Designing an antibody Fv against a DUF1874 domain-containing protein from Bacillales

How does an antibody cover a greasy patch bordered by charges? This site combines leucine, alanine, tyrosine and valine on a helix with basic side chains on strands and polar groups in loops. Burying the hydrocarbon is favorable, but polar groups that lose their water need new partners.

Target: MKLALLNSLVMTGAGSYRAKELTLMEAKCLVRAYARVGDVESYIGHASTAIFLSSLLGIPVTVNRQRFRQHRNQPVVCFKLYDRVPEHKELHVQDLKTSAYAFFLLQKIE

Starting Fv: VH: QVQLLESGGGLVQPGGSLRLSCAASGFTFSYYAMSWVRQAPGKGLEWVSGIDSDGDIPYYADSVKGRFTISRDNSKNTLYLQMNSLRAEDTAVYYCARDPFFFIPTFDFDYWGQGTLVTVSS VL: QSVLTQPPSASGTPGQRVTISCSGSSSNIGYDGVSWYQQLPGTAPKLLIYKDNKRASGVPDRFSGSKSGTSASLAISGLQSEDEADYYCSALDDKTSRAVFGGGTKLTVL

Predicted starting complex, target first:
């Protein structure tokens, strides 16, 4: 089963879900474990977000505007940015406080 | 070096109870989902129960559901299996096993303990 | 019986290539990755192969795995006397969200 990256905390189908907030270190550990075996799929729709996440997670994150539907037992990591980012500005890790964003592990229980 | 050490096995009568423990060391226990897998004498492997890294979501085989309770204490690096209403068919070596893909179970097991024997006989 | 079907025994001579099969269904092998475990006499199981064909750390490259549809195969080339063991396949069953094991194959090195 491949791990999916999303840029929102969203349920993509009917069912029961559980969200676990991850620290940056936990998100890096999880995502890099799947990346090591080639099992990460990006559903990040914006290049600026993909570049930021690539730097933050230490893996290549591509742009993909395809629709995603989560399967049961499929790991999904959601990136949520709380603050607006100036248009056309390249983001760096030092530009945002850790409170400006969060990672969630979204599990489809049912 | 990853180590898993099971304890709490022994001889018990049908209908009795036992509590198994698995002491973990050499890794960040709270990052890993864990499972119990058993093997009856001369038989194959049977998955019994699993639990996510936080201890919030337990999983059970149909054969033990309602009788066994999996839990963990991440402050003590210990996995538990409470076994109630034991039956002769629960006789097995019980292994503690680590899931290698962080946080949620993938039901692969990269490290195993040496096992603890549970014997249920009248 | 076991959800995954393995032959109860296999045999070969030193240097030979042997193959152990594992048959399942679309809800397990056909849905998710297959793993293989070696159990030497009197010891705990050891992970050999995961995600169909990935070798676990420290496993010699003479062990290989493959999958086609709802069937999987473990191949051992250059058979050695220390390969005499029980071998188990396993998979996630999508319908039950549970691990399932094959019945095991006893490999004898003649």

HC and LC denote the antibody's heavy and light chains, and numbering runs sequentially along each chain. All structures and binding outcomes here come from computation, not measurement. Each mutant is compared with the parent sequence, the best design so far.

1. Does the mutant with isoleucine in place of HC Phe102 retain less affinity than the parent sequence? Prediction: Yes, far less. In CDR-H3, the phenylalanine rests against target Cys29, Leu30 and Ala33, whereas the mutant cannot be placed reliably. Hydrophobicity alone appears insufficient here, and the parent sequence stays.

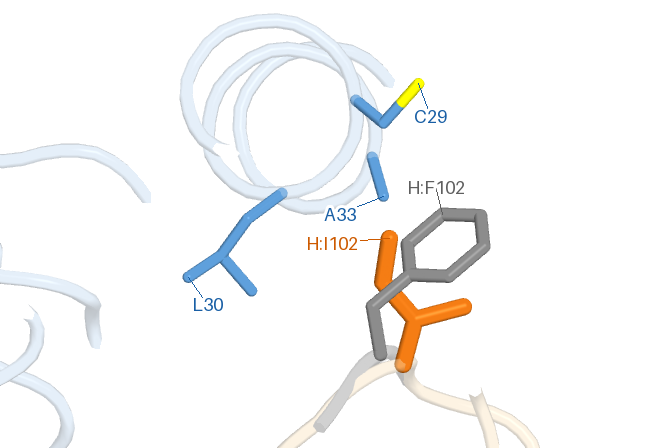
Isoleucine (orange) in place of HC Phe102 (gray), with target Cys29, Leu30 and Ala33 (blue). Throughout, dashed lines are the polar contacts of just the one model drawn; the text goes by what most predictions agree on, which may be fewer bonds.

2. True or false: glutamine in place of HC Asp54, with arginine in place of HC Ile104, strengthens binding. Prediction: False; binding gets much weaker. Asp54 in CDR-H2 forms salt bridges with target Arg18 and Lys20, while Ile104 in CDR-H3 meets target Pro75 and Gln107. The mutant has no dependable pose and is dropped; either mutation could be responsible.

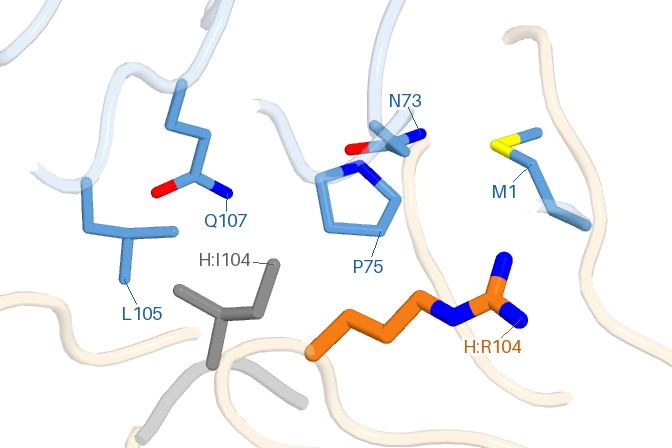
Arginine in place of HC Ile104, with target Pro75, Leu105 and Gln107.

3. Is binding gained or reduced with methionine in place of LC Asp32? Prediction: Greatly reduced. This CDR-L1 aspartate hydrogen-bonds to the backbone of target Met1. Methionine is probably a poor substitute in that polar setting, though its position is uncertain. Aspartate stays.

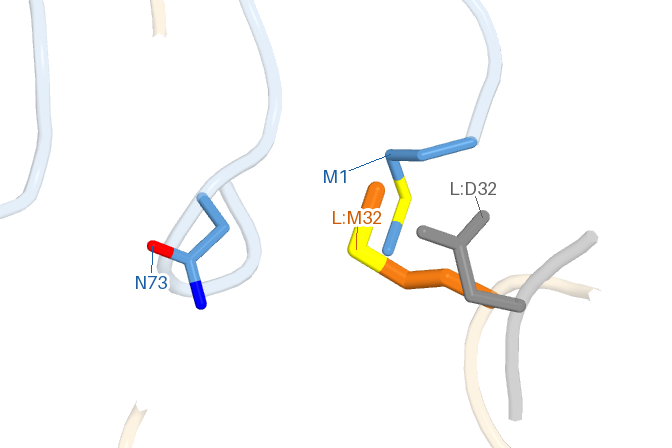
Methionine in place of LC Asp32, with target Met1 and Asn73.

4. Would proline in place of HC Asp54 make this binder worse or better? Prediction: Far worse. The charge that pairs with target Arg18 and Lys20 is removed, and no convincing complex emerges. Proline may also distort CDR-H2 by restricting its backbone. The mutation is discarded.

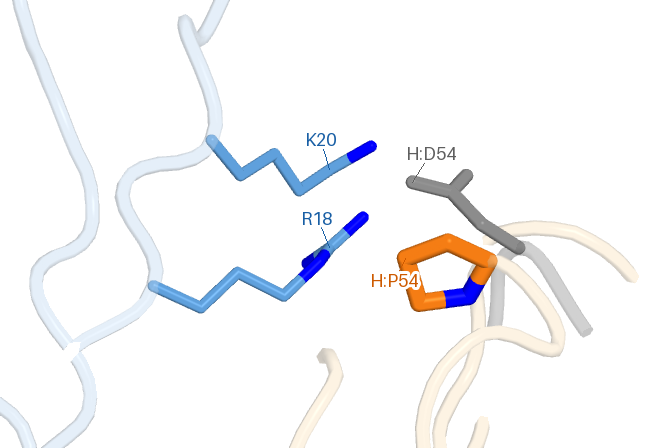
Proline in place of HC Asp54, overlaid on the parent pose, with target Arg18 and Lys20.

5. Does the mutant with leucine in place of LC Ser97 retain less affinity than the parent sequence? Prediction: Yes, much less. The CDR-L3 serine hydrogen-bonds to target Arg72 and Asn73. Leucine is bulkier and has no hydroxyl, which may explain why its binding geometry is unresolved. Serine is retained.

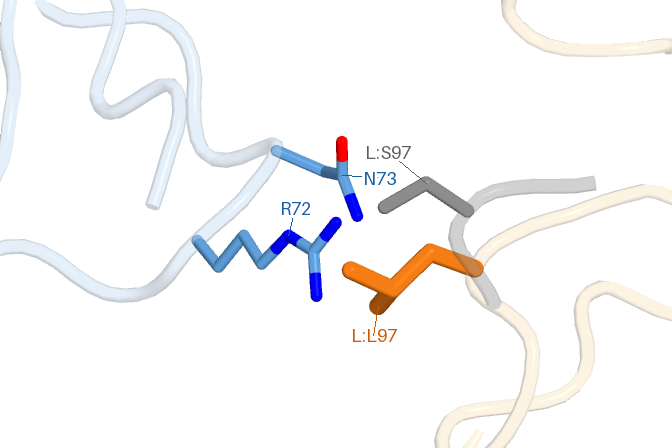
Leucine in place of LC Ser97, overlaid on the parent pose, with target Arg72 and Asn73.

6. True or false: asparagine in place of HC Phe103, with serine in place of HC Ile104, strengthens binding. Prediction: False; binding weakens sharply. Phe103 covers target Glu26, Leu30 and Leu105, and Ile104 lies against target Pro75 and Gln107. Smaller polar side chains presumably give up that packing, but the mutant yields no trustworthy pose. Neither mutation is kept.

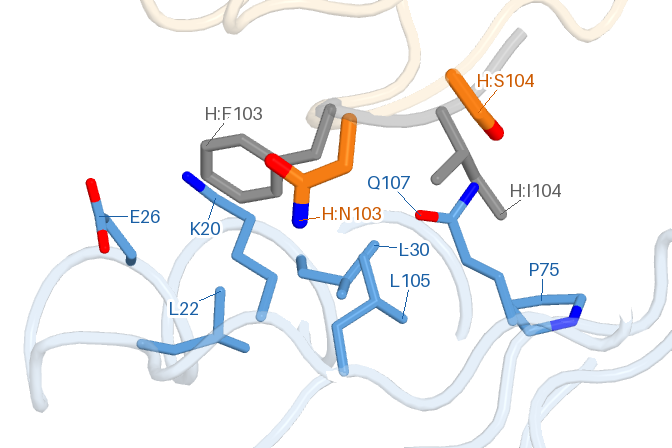
Asparagine and serine in place of HC Phe103 and Ile104, overlaid on the parent pose, with target Glu26, Leu30, Pro75 and Leu105.

7. Is binding gained or reduced with valine in place of HC Asp54 and aspartate in place of LC Ser97? Prediction: Reduced by a wide margin. The mutations affect both the salt bridges to target Arg18 and Lys20 and the hydrogen bonds to target Arg72 and Asn73. The new contacts are uncertain, and the two effects cannot be separated. The parent sequence stands.

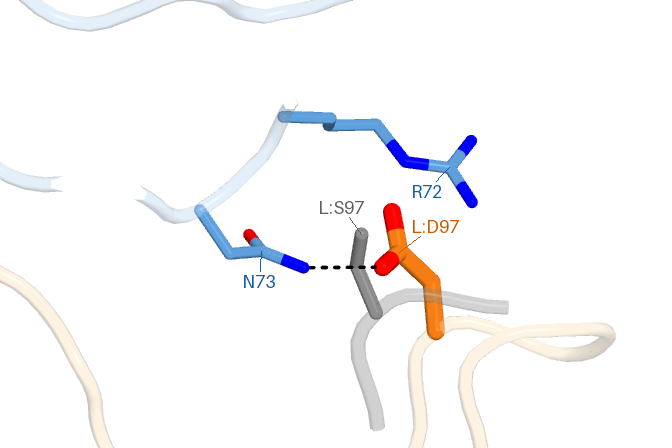
Aspartate in place of LC Ser97, with target Arg72 and Asn73.

8. Hypothetically, would proline in place of HC Phe102 make binding worse or better? Prediction: Better. Proline keeps the contacts with target Cys29, Leu30 and Ala33. Meanwhile, HC Tyr31 reaches target Cys29, and LC Lys51 gains a hydrogen bond to the backbone of target Met1. Since isoleucine fares so poorly here, the benefit may come from proline's compact ring shaping the loop. This mutant becomes the parent sequence.

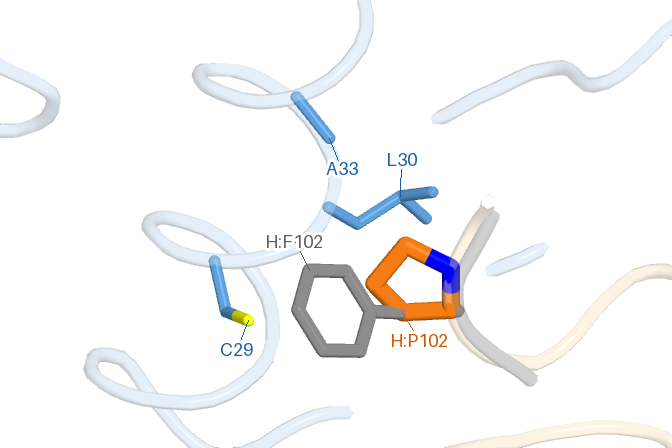
Proline in place of HC Phe102, with target Cys29, Leu30 and Ala33.

9. Does the mutant with arginine in place of HC Asp54 retain less affinity than the parent sequence? Prediction: Yes, it retains less. Aspartate pairs with target Arg18 and Lys20, but the mutant docks differently. Its arginine forms a salt bridge with target Asp39, leans on target Tyr34 and hydrogen-bonds to the backbone of target Met1. Repulsion from the basic patch may drive the shift. The mutation is set aside.

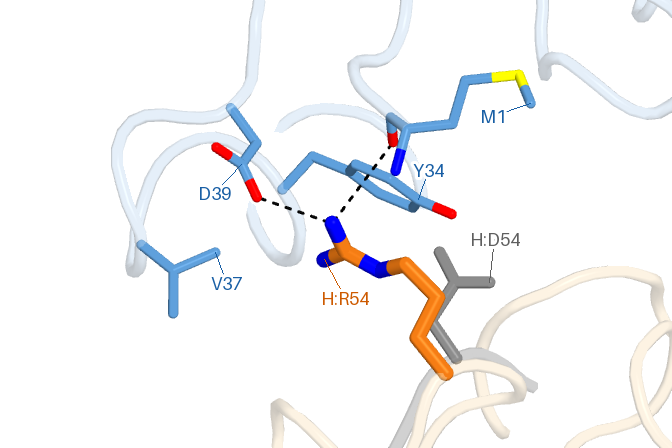
Arginine in place of HC Asp54, with the parent overlaid on the new pose beside target Met1, Tyr34 and Asp39.

10. True or false: valine in place of HC Ile104 strengthens binding. Prediction: True, binding improves. Valine keeps target Pro75 and Leu105 as neighbors and trades target Gln107 for Leu30. HC Phe103 exchanges target Leu105 for Lys20, and LC Lys51 now touches target Tyr34. A shorter, still hydrophobic side chain may settle more easily against the helix. Valine is carried forward.

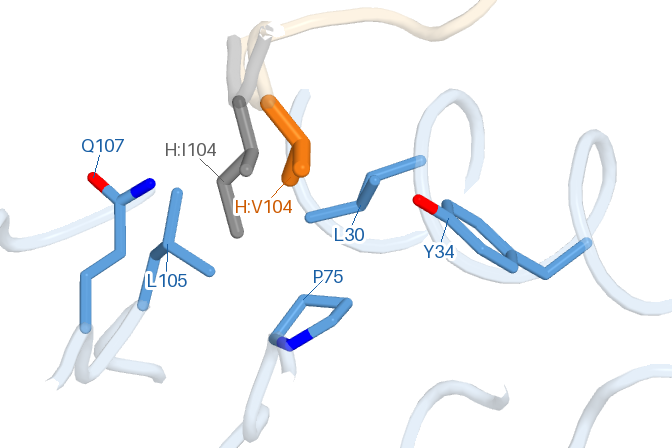
Valine in place of HC Ile104, with target Leu30, Pro75, Leu105 and Gln107.

11. Is binding gained or reduced with valine in place of HC Pro100 and arginine in place of HC Pro105? Prediction: Gained. Neither residue at CDR-H3 position 100 makes lasting contact. Pro105 only grazes target Gln107, whereas arginine hydrogen-bonds to target Asn73. HC Val104 adds target Tyr34, and LC Lys54 hydrogen-bonds to the backbone of target Val37 as LC Lys51 leaves that residue. New bonds or a freer loop could explain the gain, so neither mutation earns sole credit. Both are kept.

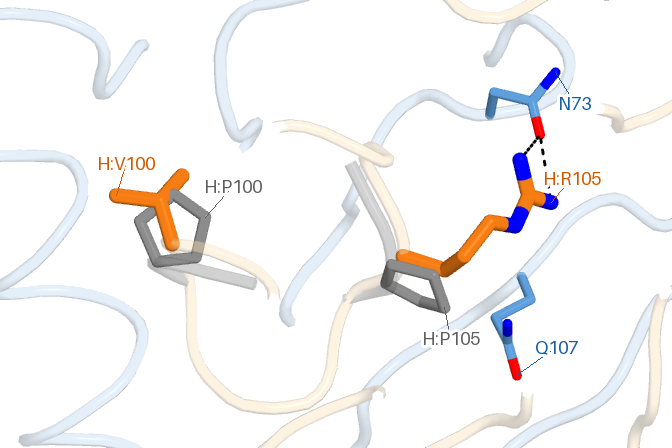
Valine and arginine in place of HC Pro100 and Pro105, with target Asn73 and Gln107.

12. Would valine in place of HC Ala33, with tryptophan in place of HC Asp54, make binding worse or better? Prediction: Better. Position 33 in CDR-H1 has no consistent contact before or after. Tryptophan replaces a salt bridge to target Lys20 with packing against target Lys20 and Leu105, while HC Asp56 takes over the charge pairing. HC Val104 loses target Leu105, and LC Asp32 loses its bond to target Met1. The broad ring plausibly suits lysine's hydrocarbon stem, although valine may contribute indirectly. Both enter the parent sequence.

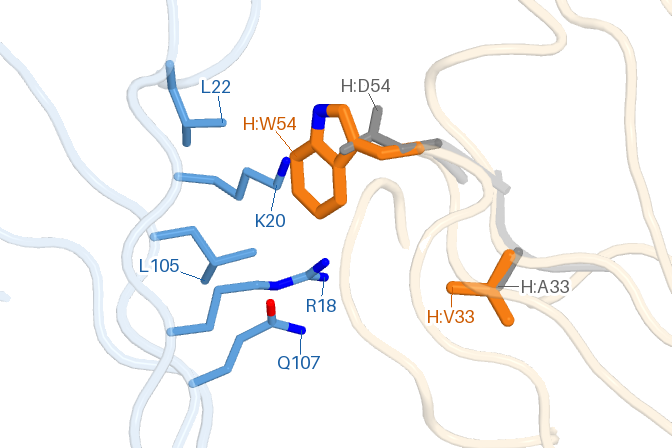
Valine and tryptophan in place of HC Ala33 and Asp54, with target Arg18, Lys20 and Leu105.

13. Does the mutant with arginine in place of HC Tyr31 and valine in place of HC Phe101 retain less affinity? Prediction: Yes, it retains less. Tyr31 in CDR-H1 lies against target Glu26 and Cys29, which arginine merely brushes. Valine keeps phenylalanine's contacts with target Ala33 and Tyr34 but misses target Val37. HC Pro102 also loses target Ala33, and LC Lys54 its bond to target Val37. Thinner coverage of the helix seems to outweigh contacts gained elsewhere, and neither mutation is adopted.

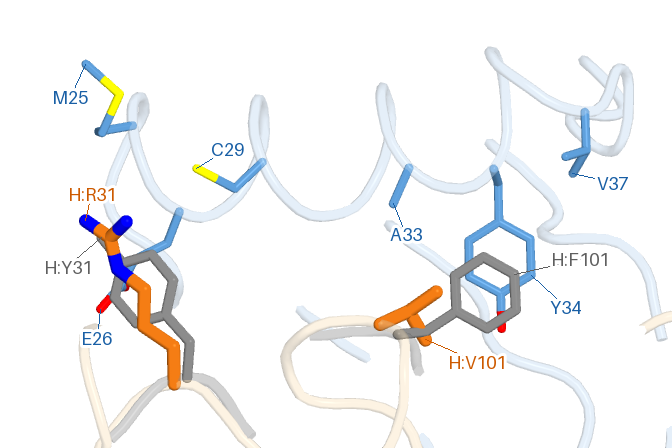
Arginine and valine in place of HC Tyr31 and Phe101, with target Glu26, Cys29, Ala33, Tyr34 and Val37.

14. True or false: glycine in place of LC Tyr31 strengthens binding. Prediction: False; binding is essentially unchanged. This CDR-L1 tyrosine touches target Met1 and hydrogen-bonds to the backbone of target Arg72. Glycine does neither, and LC Asp94 loses its bond to target Asn73. The contacts do not explain why this costs so little. Tyrosine stays.

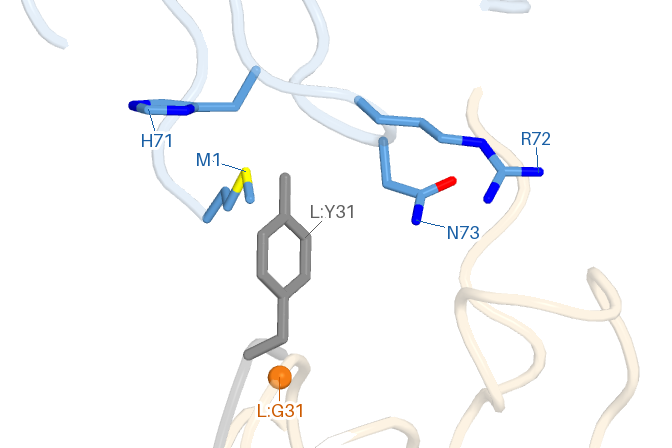
Glycine in place of LC Tyr31, with target Met1, Arg72 and Asn73.

15. Is binding gained or reduced with glutamate in place of LC Asp32? Prediction: Neither; it is about the same. Aspartate now only skims target Met1 and Asn73, while the longer glutamate hydrogen-bonds to that asparagine. However, HC Trp54 loses target Leu105 and HC Val104 loses target Tyr34, perhaps cancelling the benefit. The parent sequence is unchanged.

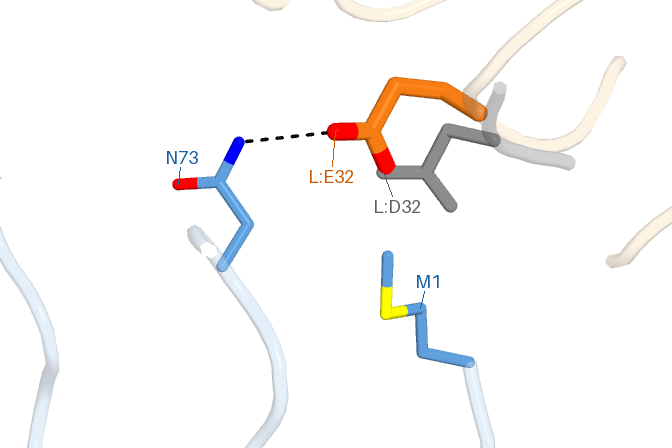
Glutamate in place of LC Asp32, with target Met1 and Asn73.

The best design is mutant 12, predicted to bind far better than the start: VH: QVQLLESGGGLVQPGGSLRLSCAASGFTFSYYVMSWVRQAPGKGLEWVSGIDSWGDIPYYADSVKGRFTISRDNSKNTLYLQMNSLRAEDTAVYYCARDVFPFVRTFDFDYWGQGTLVTVSS VL: QSVLTQPPSASGTPGQRVTISCSGSSSNIGYDGVSWYQQLPGTAPKLLIYKDNKRASGVPDRFSGSKSGTSASLAISGLQSEDEADYYCSALDDKTSRAVFGGGTKLTVL

Its interface is modelled with confidence, and its mutations are all in the HC: Val33, Trp54, Val100, Pro102, Val104 and Arg105.

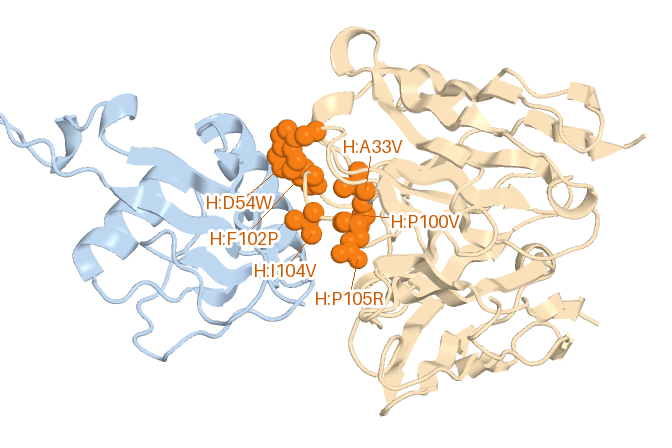
The final complex, with the target pale blue, the binder pale orange and the mutated side chains as orange spheres.

What, then, does this target want? The predictions favor a nonpolar CDR-H3 over the target helix, with aromatic HC Phe101 and Phe103, compact HC Pro102 and Val104, and HC Tyr31 alongside. At target Arg18 and Lys20, they favor acidic partners, HC Asp52 and Asp56, with packing from HC Ile57 and Trp54. Around the edge, HC Arg105 and LC Lys51, Lys54 and Asp94 supply hydrogen bonds or salt bridges. Support for HC Trp54 and Arg105 comes only from paired mutations.

The predictions disfavor isoleucine at HC 102, proline or arginine at HC 54, small polar residues at HC 103 and 104 together, and losing both rings at HC 31 and 101. In the starting design, they also disfavor greasy replacements for LC Asp32 and Ser97. In the final design, by contrast, the LC Tyr31 side chain appears dispensable, and either acidic residue serves at LC 32.